# Mutating a nanobody against a Salibacterium DUF2513 protein

The target was a DUF2513 domain-containing protein from Salibacterium.

Target sequence: MNRELTRELLLLVDAVADGLLSFDLTEVTQIYLPDEDSATIDVHIDRIAESGLLQMKHDRVVGLSSAGREFLS

Starting nanobody, numbered sequentially rather than by an antibody scheme: QVQLVESGGGLVQPGGSLRLSCAASGFTSSILIMAWFRQAPGKEREGVSWLLSGIGTTTYVDSVKDRFTISRHNANNTVYLQMNMLKPEDTAIYYCAALAPTIEGGRRVLRWYWGQGTQVTVSS

The two are predicted to dock like this:
């Protein structure tokens, strides 16, 4: 797992979750990191979610978990 | 210097329409998200609509869905909010905002940049 990619994804989630209702993380990440292909992004998102770094509601990301916030600090 | 300039606010009757504009300038890196937020008196600021740069995906809060349309002019980082069938509960200061990367303390971070806001008042 690339620690830099993890950091960039968590920064993005943290920035967008507070003011918006929901988002598609893969779509937003492709804009932010256009050199990463969607399959690589999807695998990385799954690993981040499995590690408990994201707050989920139903089937969508809505923010960072407390573990995710600790990773950024 | 980063700058977001809103225009198009005003006073309208219920059922009326307004078109807000937001021109973004001075960004040295790609803007990721252009968005409209609003804040009514005594309430927290809420997202209204947002647009992902590049892909162009648009999102709306449920209360404005089918009444508001966000759009952009691709060449110049100008974003519009067409507001139709306006209701008194739409009364608020509307802010244009942009999410973009910047460098702080030697590290890349993401920051929201905000315009001054434009007042929209919907009243009989």
């Amino acid at each position: 797992m690339n620690r830099e990619l993890t950091r960039e994804l968590l920064l993005l989630v943290d920035a967008v979750a507070d003011g918006l209702l929901s988002f598609d993380l893969t779509e937003v990440t492709q804009i932010y990191l256009p050199d990463e292909d969607s399959a690589t992004i999807d695998v990385h998102i799954d690993r981040i979610a499995e590690s408990g770094l994201l707050q989920m509601k139903h089937d969508r990301v809505v923010g960072l978990s407390s573990a995710g916030r600790e990773f950024l600090s | 210097q980063v700058q977001l300039v809103e225009s198009g606010g005003g006073l309208v009757q219920p059922g009326g329409s307004l078109r807000l504009s937001c021109a973004a300038s001075g960004f040295t890196s790609s803007i990721l998200i252009m968005a409209w937020f609003r804040q009514a008196p005594g309430k927290e600021r809420e997202g209204v609509s947002w647009l992902l740069s590049g892909i162009g995906t648009t999102t709306y809060v449920d209360s404005v869905k089918d009444r508001f349309t966000i759009s952009r002019h691709n060449a110049n980082n100008t974003v519009y909010l067409q507001m139709n069938m306006l209701k008194p509960e739409d009364t608020a200061i509307y802010y244009c905002a942009a999410l973009a990367p910047t460098i702080e303390g030697g590290r890349r971070v993401l920051r929201w940049y905000w315009g001054q806001g434009t007042q929209v008042t919907v009243s009989s």

All structures and outcomes described here were computed, not measured in experiments.

## Arg108Lys

Arg108, in the nanobody's CDR3, formed a salt bridge with target Glu8 and a backbone hydrogen bond to target Arg7. It also lay against target Tyr32 and hydrogen-bonded to it. With lysine in its place, the variant ranked about level with the starting design, which remained the current lead. Lys108 reproduced all these interactions, suggesting that either long, positively charged side chain could serve in this setting.

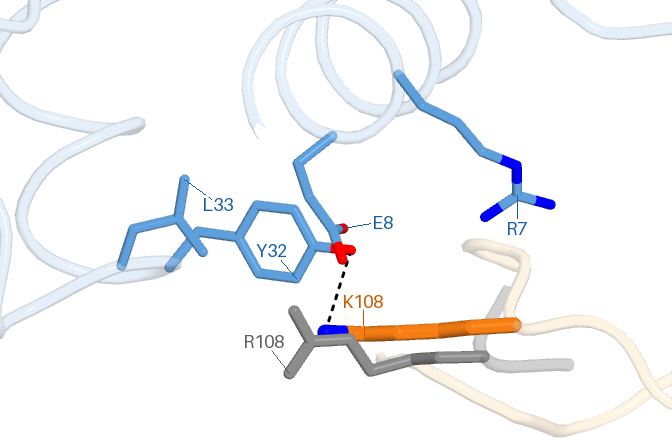
Arg108Lys, with the old side chain in gray, the new one in orange, and target Arg7, Glu8, Tyr32 and Leu33 in blue. Dashes in these pictures mark polar contacts in a single prediction; only those that persist from model to model count as bonds in the text.

## Trp112Met

Trp112 of CDR3 donated a hydrogen bond to the backbone of target Ala15. The methionine variant ranked far lower and was dropped. It could not be placed reliably on the target, so its contacts were unknown. Methionine has neither the indole NH nor the broad ring of tryptophan, and either loss may have mattered.

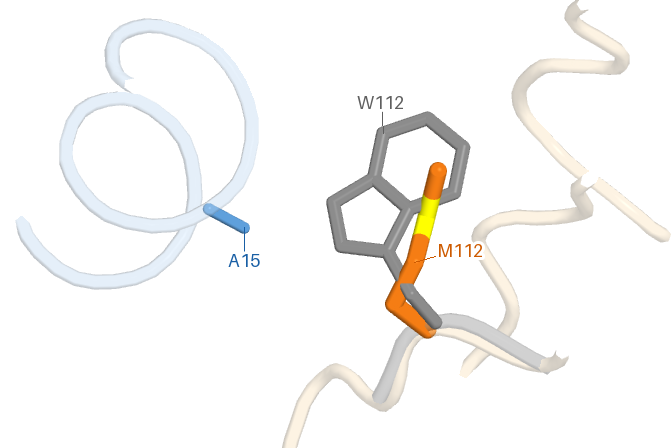
Trp112Met near target Ala15, with the variant laid onto the earlier design's pose.

## Leu99Val

In CDR3, Leu99 rested against target Ala15. Shortening it to valine sent the variant far down the ranking, and leucine was retained. No dependable binding arrangement emerged. Valine may have lacked the reach to fill this space or support the loop, though no contacts were available to confirm that.

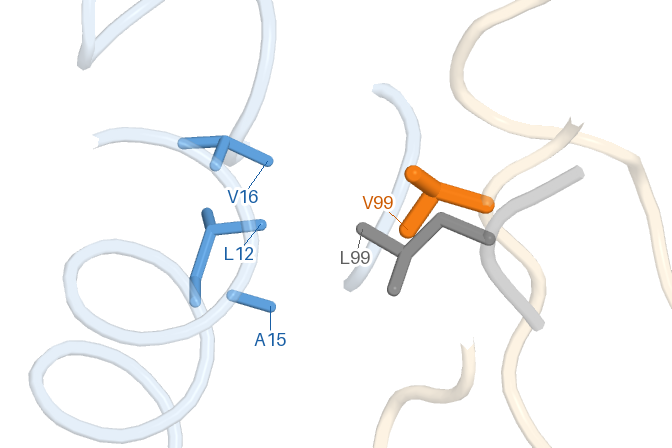
Leu99Val beside target Leu12, Ala15 and Val16.

## Ile55Thr

The CDR2 residue Ile55, which touched target Ile31, was changed to threonine. The rank hardly moved, and the current lead stood. Thr55 still met Ile31 and also contacted target Glu27, forming a hydrogen bond. The new bond may have only repaid the cost of removing water from the polar groups.

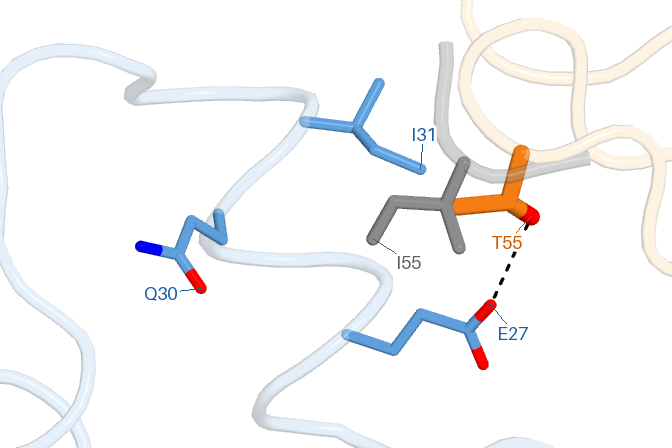
Ile55Thr with target Glu27, Gln30 and Ile31.

## Leu110Pro

Leu110 of CDR3 occupied a hydrophobic patch formed by the target's helical residues Leu11, Leu12, Ala15 and Tyr32. The proline variant ranked higher and became the current lead.

Pro110 covered the same patch, while nanobody Leu99 lost its close contact with Ala15 and nanobody Arg108 lost its hydrogen bond to Tyr32. The contacts therefore did not explain the gain. Proline restricts the backbone, and it may have held the loop in a suitable shape while still offering a nonpolar surface.

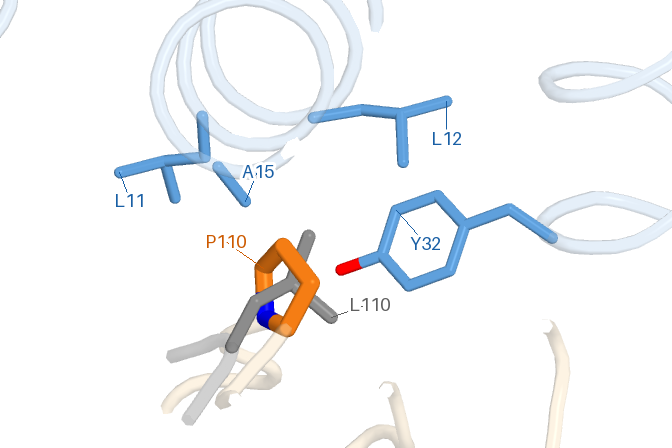
Leu110Pro among target Leu11, Leu12, Ala15 and Tyr32.

## Arg108Lys in the Pro110 background

With Pro110 in place, nanobody Arg108 still bridged to target Glu8, made its backbone hydrogen bond to Arg7 and leaned on Tyr32. Lysine was tried again, and this time it ranked lower, so arginine stayed.

Lys108 remained against Tyr32 and hydrogen-bonded to its backbone, but the links to Glu8 and Arg7 were gone. The proline-containing loop may have left lysine less able to imitate arginine. A mutation that was neutral in one background thus carried a cost in another.

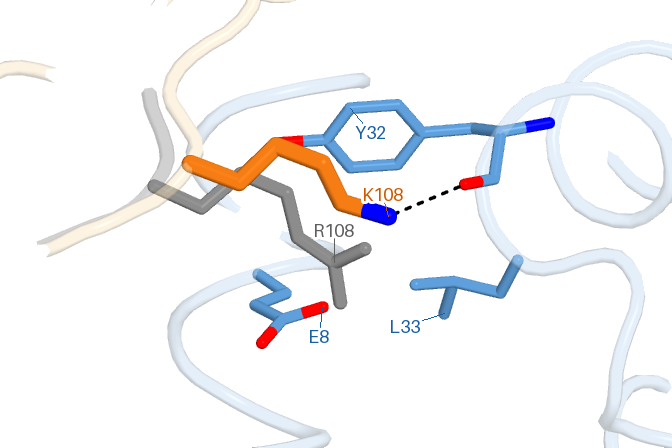
Arg108Lys with target Glu8, Tyr32 and Leu33.

## Leu32Ile

Nanobody Leu32, in CDR1, sat against target Ile31 and Tyr32. Exchanging it for isoleucine raised the rank, and the mutation joined Pro110 in the current lead. Ile32 kept both partners, and framework Val61 gained a contact with target Leu21. Branching closer to the backbone may have improved the fit at equal volume and subtly adjusted how the nanobody sat.

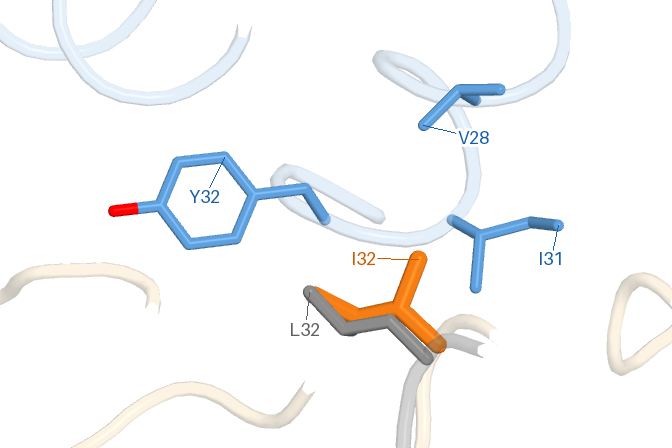
Leu32Ile facing target Val28, Ile31 and Tyr32.

## Arg108Asp

Aspartate reversed the charge of nanobody Arg108, which engaged target Arg7, Glu8 and Tyr32. This variant ranked far below the current lead and was discarded. Asp108 only grazed target Leu11 and Tyr32, with neither the salt bridge nor the backbone hydrogen bond. A short acidic side chain probably offered little surface to Tyr32 and was repelled by Glu8.

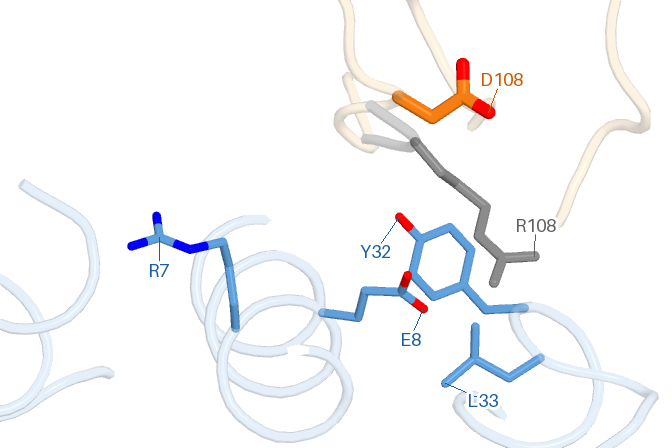
Arg108Asp near target Arg7, Glu8, Tyr32 and Leu33.

## Ile32Trp

Nanobody Ile32, in contact with target Ile31 and Tyr32, was enlarged to tryptophan. The rank fell steeply, and isoleucine was kept. Trp32 retained both neighbors and reached target Leu12, but Pro101 of CDR3 lost its contact with Tyr32. The bulky ring probably crowded a site shared by CDR1 and CDR3, outweighing its extra reach.

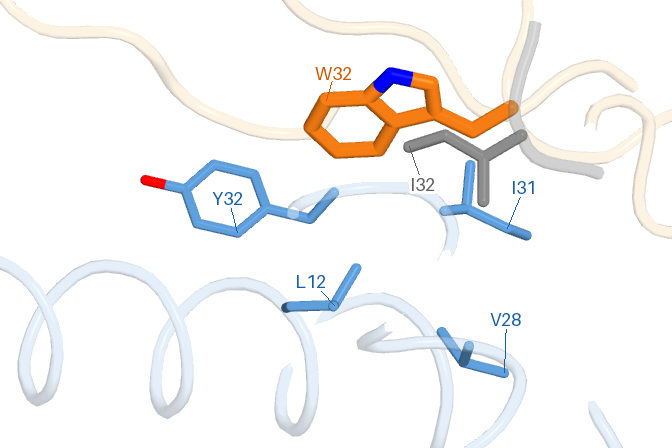
Ile32Trp with target Leu12, Val28, Ile31 and Tyr32.

## Ile55Tyr

In the current lead, Ile55 of CDR2 merely brushed target Glu27. A tyrosine there left the rank essentially unchanged and was not adopted. Tyr55 found no consistent partner, although nanobody Ile33 gained a contact with target Val16. Together with the threonine result, this suggested that position 55 lay at a tolerant edge of the interface.

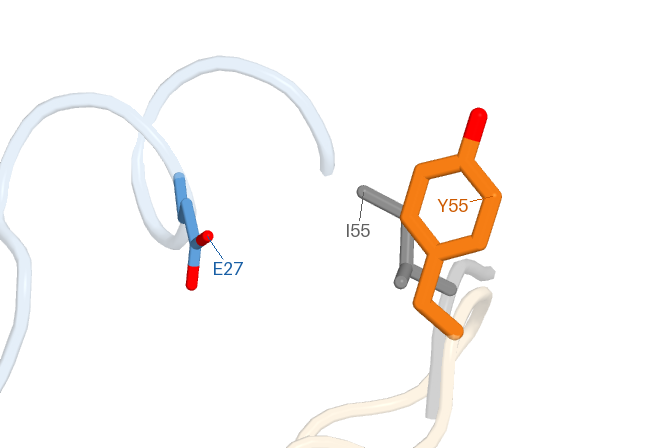
Ile55Tyr and target Glu27.

## Pro110Arg

Arginine was substituted for nanobody Pro110, which covered target Leu11, Leu12, Ala15 and Tyr32. The variant ranked far lower, leaving proline in place. Its position on the target was too uncertain to assign contacts. Since both leucine and proline had been accommodated, the likely difficulty was a long, charged side chain facing a nonpolar patch, perhaps compounded by a looser loop.

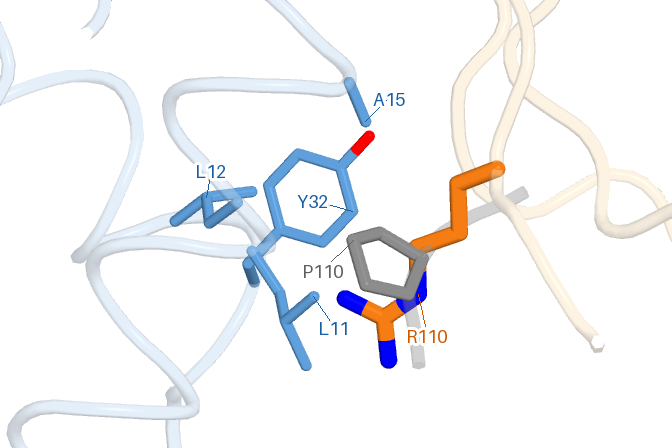
Pro110Arg with target Leu11, Leu12, Ala15 and Tyr32.

## Leu52Thr

Leu52 of CDR2 lay along a target helix, touching Glu27, Val28 and Ile31. With threonine there, the variant ranked higher and took over as the current lead, retaining Ile32 and Pro110.

Thr52 gave up Val28 and Ile31 but stayed against Glu27 and hydrogen-bonded to it. A small hydroxyl-bearing residue probably suited the neighboring carboxylate better than a larger hydrocarbon did. Thr55 had bonded to the same glutamate without benefit, so the value of such a bond seemed to depend on its position.

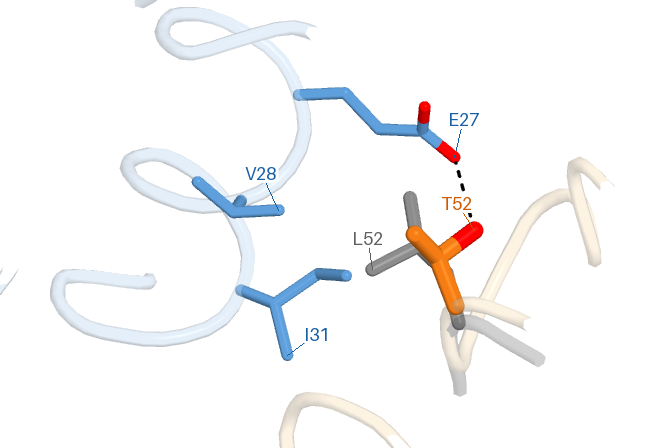
Leu52Thr alongside target Glu27, Val28 and Ile31.

## Leu99Ile

By this stage, nanobody Leu99 made only glancing contact with target Leu12, Ala15 and Val16. Its isoleucine variant ranked on a par with the current lead and was not carried forward.

Ile99 settled against Ala15 and Val16, and nanobody Thr59 gained a hydrogen bond to target Arg60. In exchange, nanobody Thr52 lost its bond to target Glu27, and nanobody Arg107 lost its salt bridge to target Glu4 and its packing against Arg7. These changes may have canceled out. Isoleucine branches as valine does, so the earlier valine result more likely reflected size than branching, although the backgrounds differed.

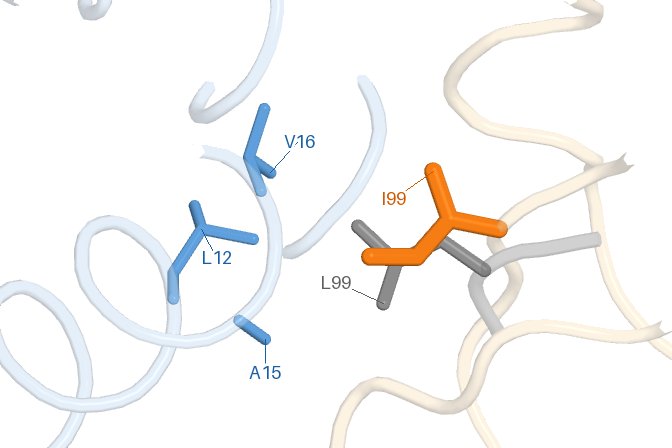
Leu99Ile beside target Leu12, Ala15 and Val16.

## Ile31Val

The nanobody's Ile31, in CDR1, only skimmed the target's own Ile31. Trimming it to valine made no appreciable difference to the rank, and the current lead was kept. Val31 had the same faint contact, so the deleted methyl group apparently contributed little.

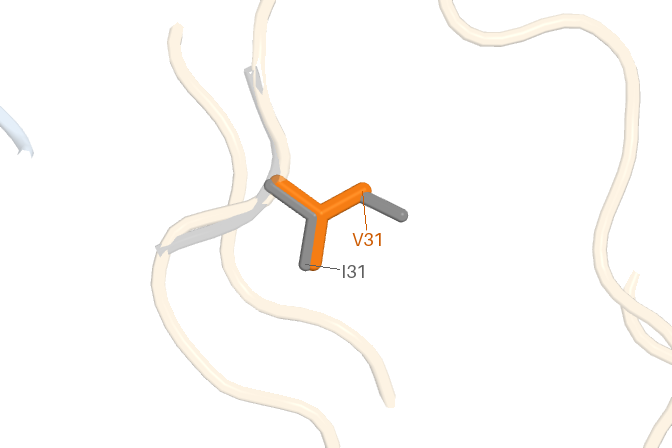
Ile31Val, with no target residue close enough to be drawn.

## Arg107Pro

Arg107 of CDR3 formed a salt bridge with target Glu4 and lay against target Arg7, despite their like charges. Proline lowered the rank and was not retained. Pro107 had no persistent target contact, and neighboring Arg108 lost its backbone hydrogen bond to Arg7. Removing the charge pair and constraining the backbone probably both contributed, in contrast to the benefit of proline at position 110.

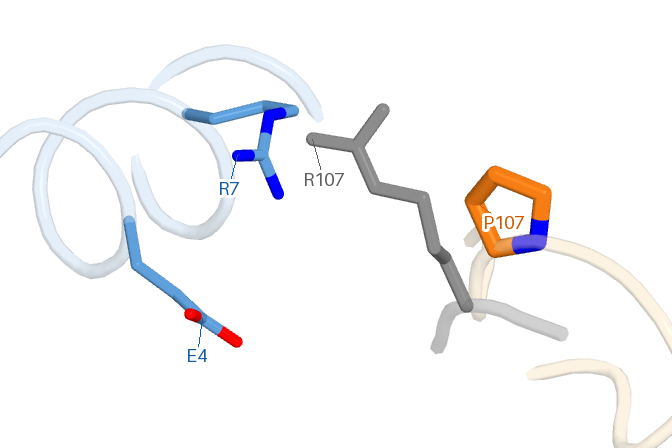
Arg107Pro near target Glu4 and Arg7.

## Pro101Met

The CDR3 residue Pro101, which rested on target Tyr32, was replaced by methionine. The result ranked below the current lead and was set aside.

Met101 still touched Tyr32, but nanobody Arg108 shifted its packing from Tyr32 to target Leu33, and nanobody Val109 gained a backbone hydrogen bond to Tyr32. The longer, more flexible residue appeared to rearrange the loop around the tyrosine in a way that the added bond did not repay.

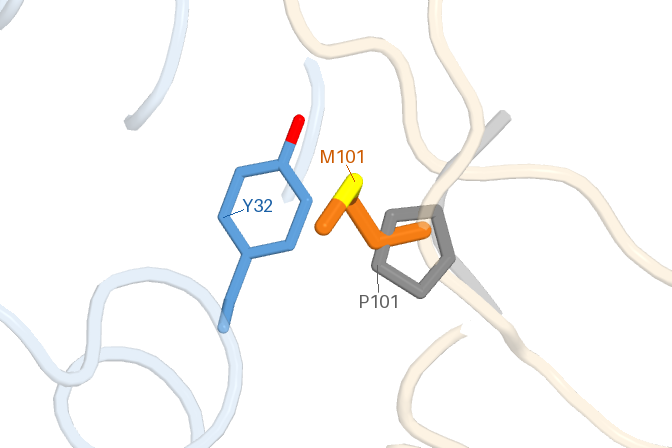
Pro101Met against target Tyr32.

## Ile33Leu

Ile33 of CDR1 nestled among target Val16, Leu20 and Val28. The leucine variant ranked about equally, so isoleucine stayed. Of those partners, Leu33 kept only Leu20. The contacts did not explain why this loss cost so little, though a nonpolar residue of the same size may have been sufficient.

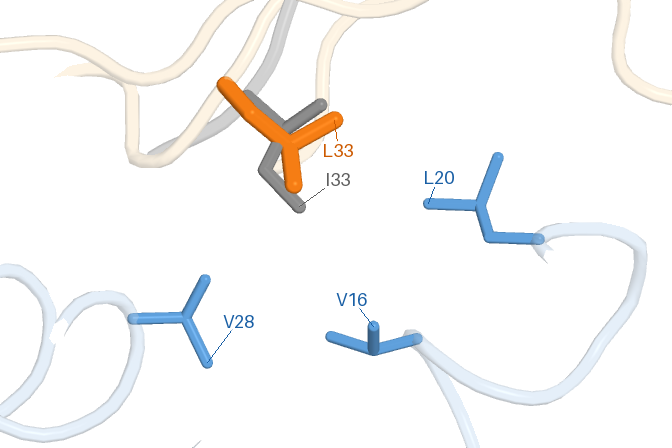
Ile33Leu among target Val16, Leu20 and Val28.

## Leu32Ile + Leu52Thr + Leu110Pro

The best design overall carried Leu32Ile + Leu52Thr + Leu110Pro. It ranked far higher than the starting nanobody, and its interface was predicted with confidence.

Final sequence: QVQLVESGGGLVQPGGSLRLSCAASGFTSSIIIMAWFRQAPGKEREGVSWLTSGIGTTTYVDSVKDRFTISRHNANNTVYLQMNMLKPEDTAIYYCAALAPTIEGGRRVPRWYWGQGTQVTVSS

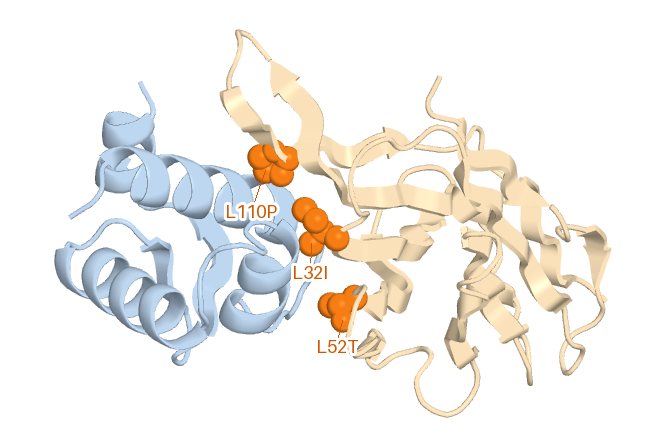
The whole final complex, with the target in pale blue, the nanobody in pale orange and the side chains of Leu32Ile + Leu52Thr + Leu110Pro as orange spheres.

## What the predictions favored against this target

The predictions favored compact nonpolar residues against the target's helices. Nanobody Pro110 covered the patch of Leu11, Leu12, Ala15 and Tyr32, while nanobody Ile32 and Pro101 also met that tyrosine. Positions 33 and 99 accepted either leucine or isoleucine. The nanobody's Trp112 bonded to the backbone of target Ala15 and touched Leu20. Its Phe37 and Trp50 lay along the target loop from Gly19 to Ser22, though neither was varied.

The target's acidic residues were best met by complementary polar groups: Arg107 for Glu4, Arg108 for Glu8, and the small hydrogen-bond donor Thr52 for Glu27. Nanobody positions 31 and 55 were indifferent to the mutations tried.

The predictions weighed most heavily against an acid at nanobody position 108, arginine at 110, a bulky ring at 32, valine at 99 and methionine at 112. They also disfavored proline at 107, methionine at 101 and, once Pro110 was present, lysine at 108. Added contacts alone did not ensure better predicted binding, which seemed to depend more on matching size and charge to each site while preserving the shape of CDR3.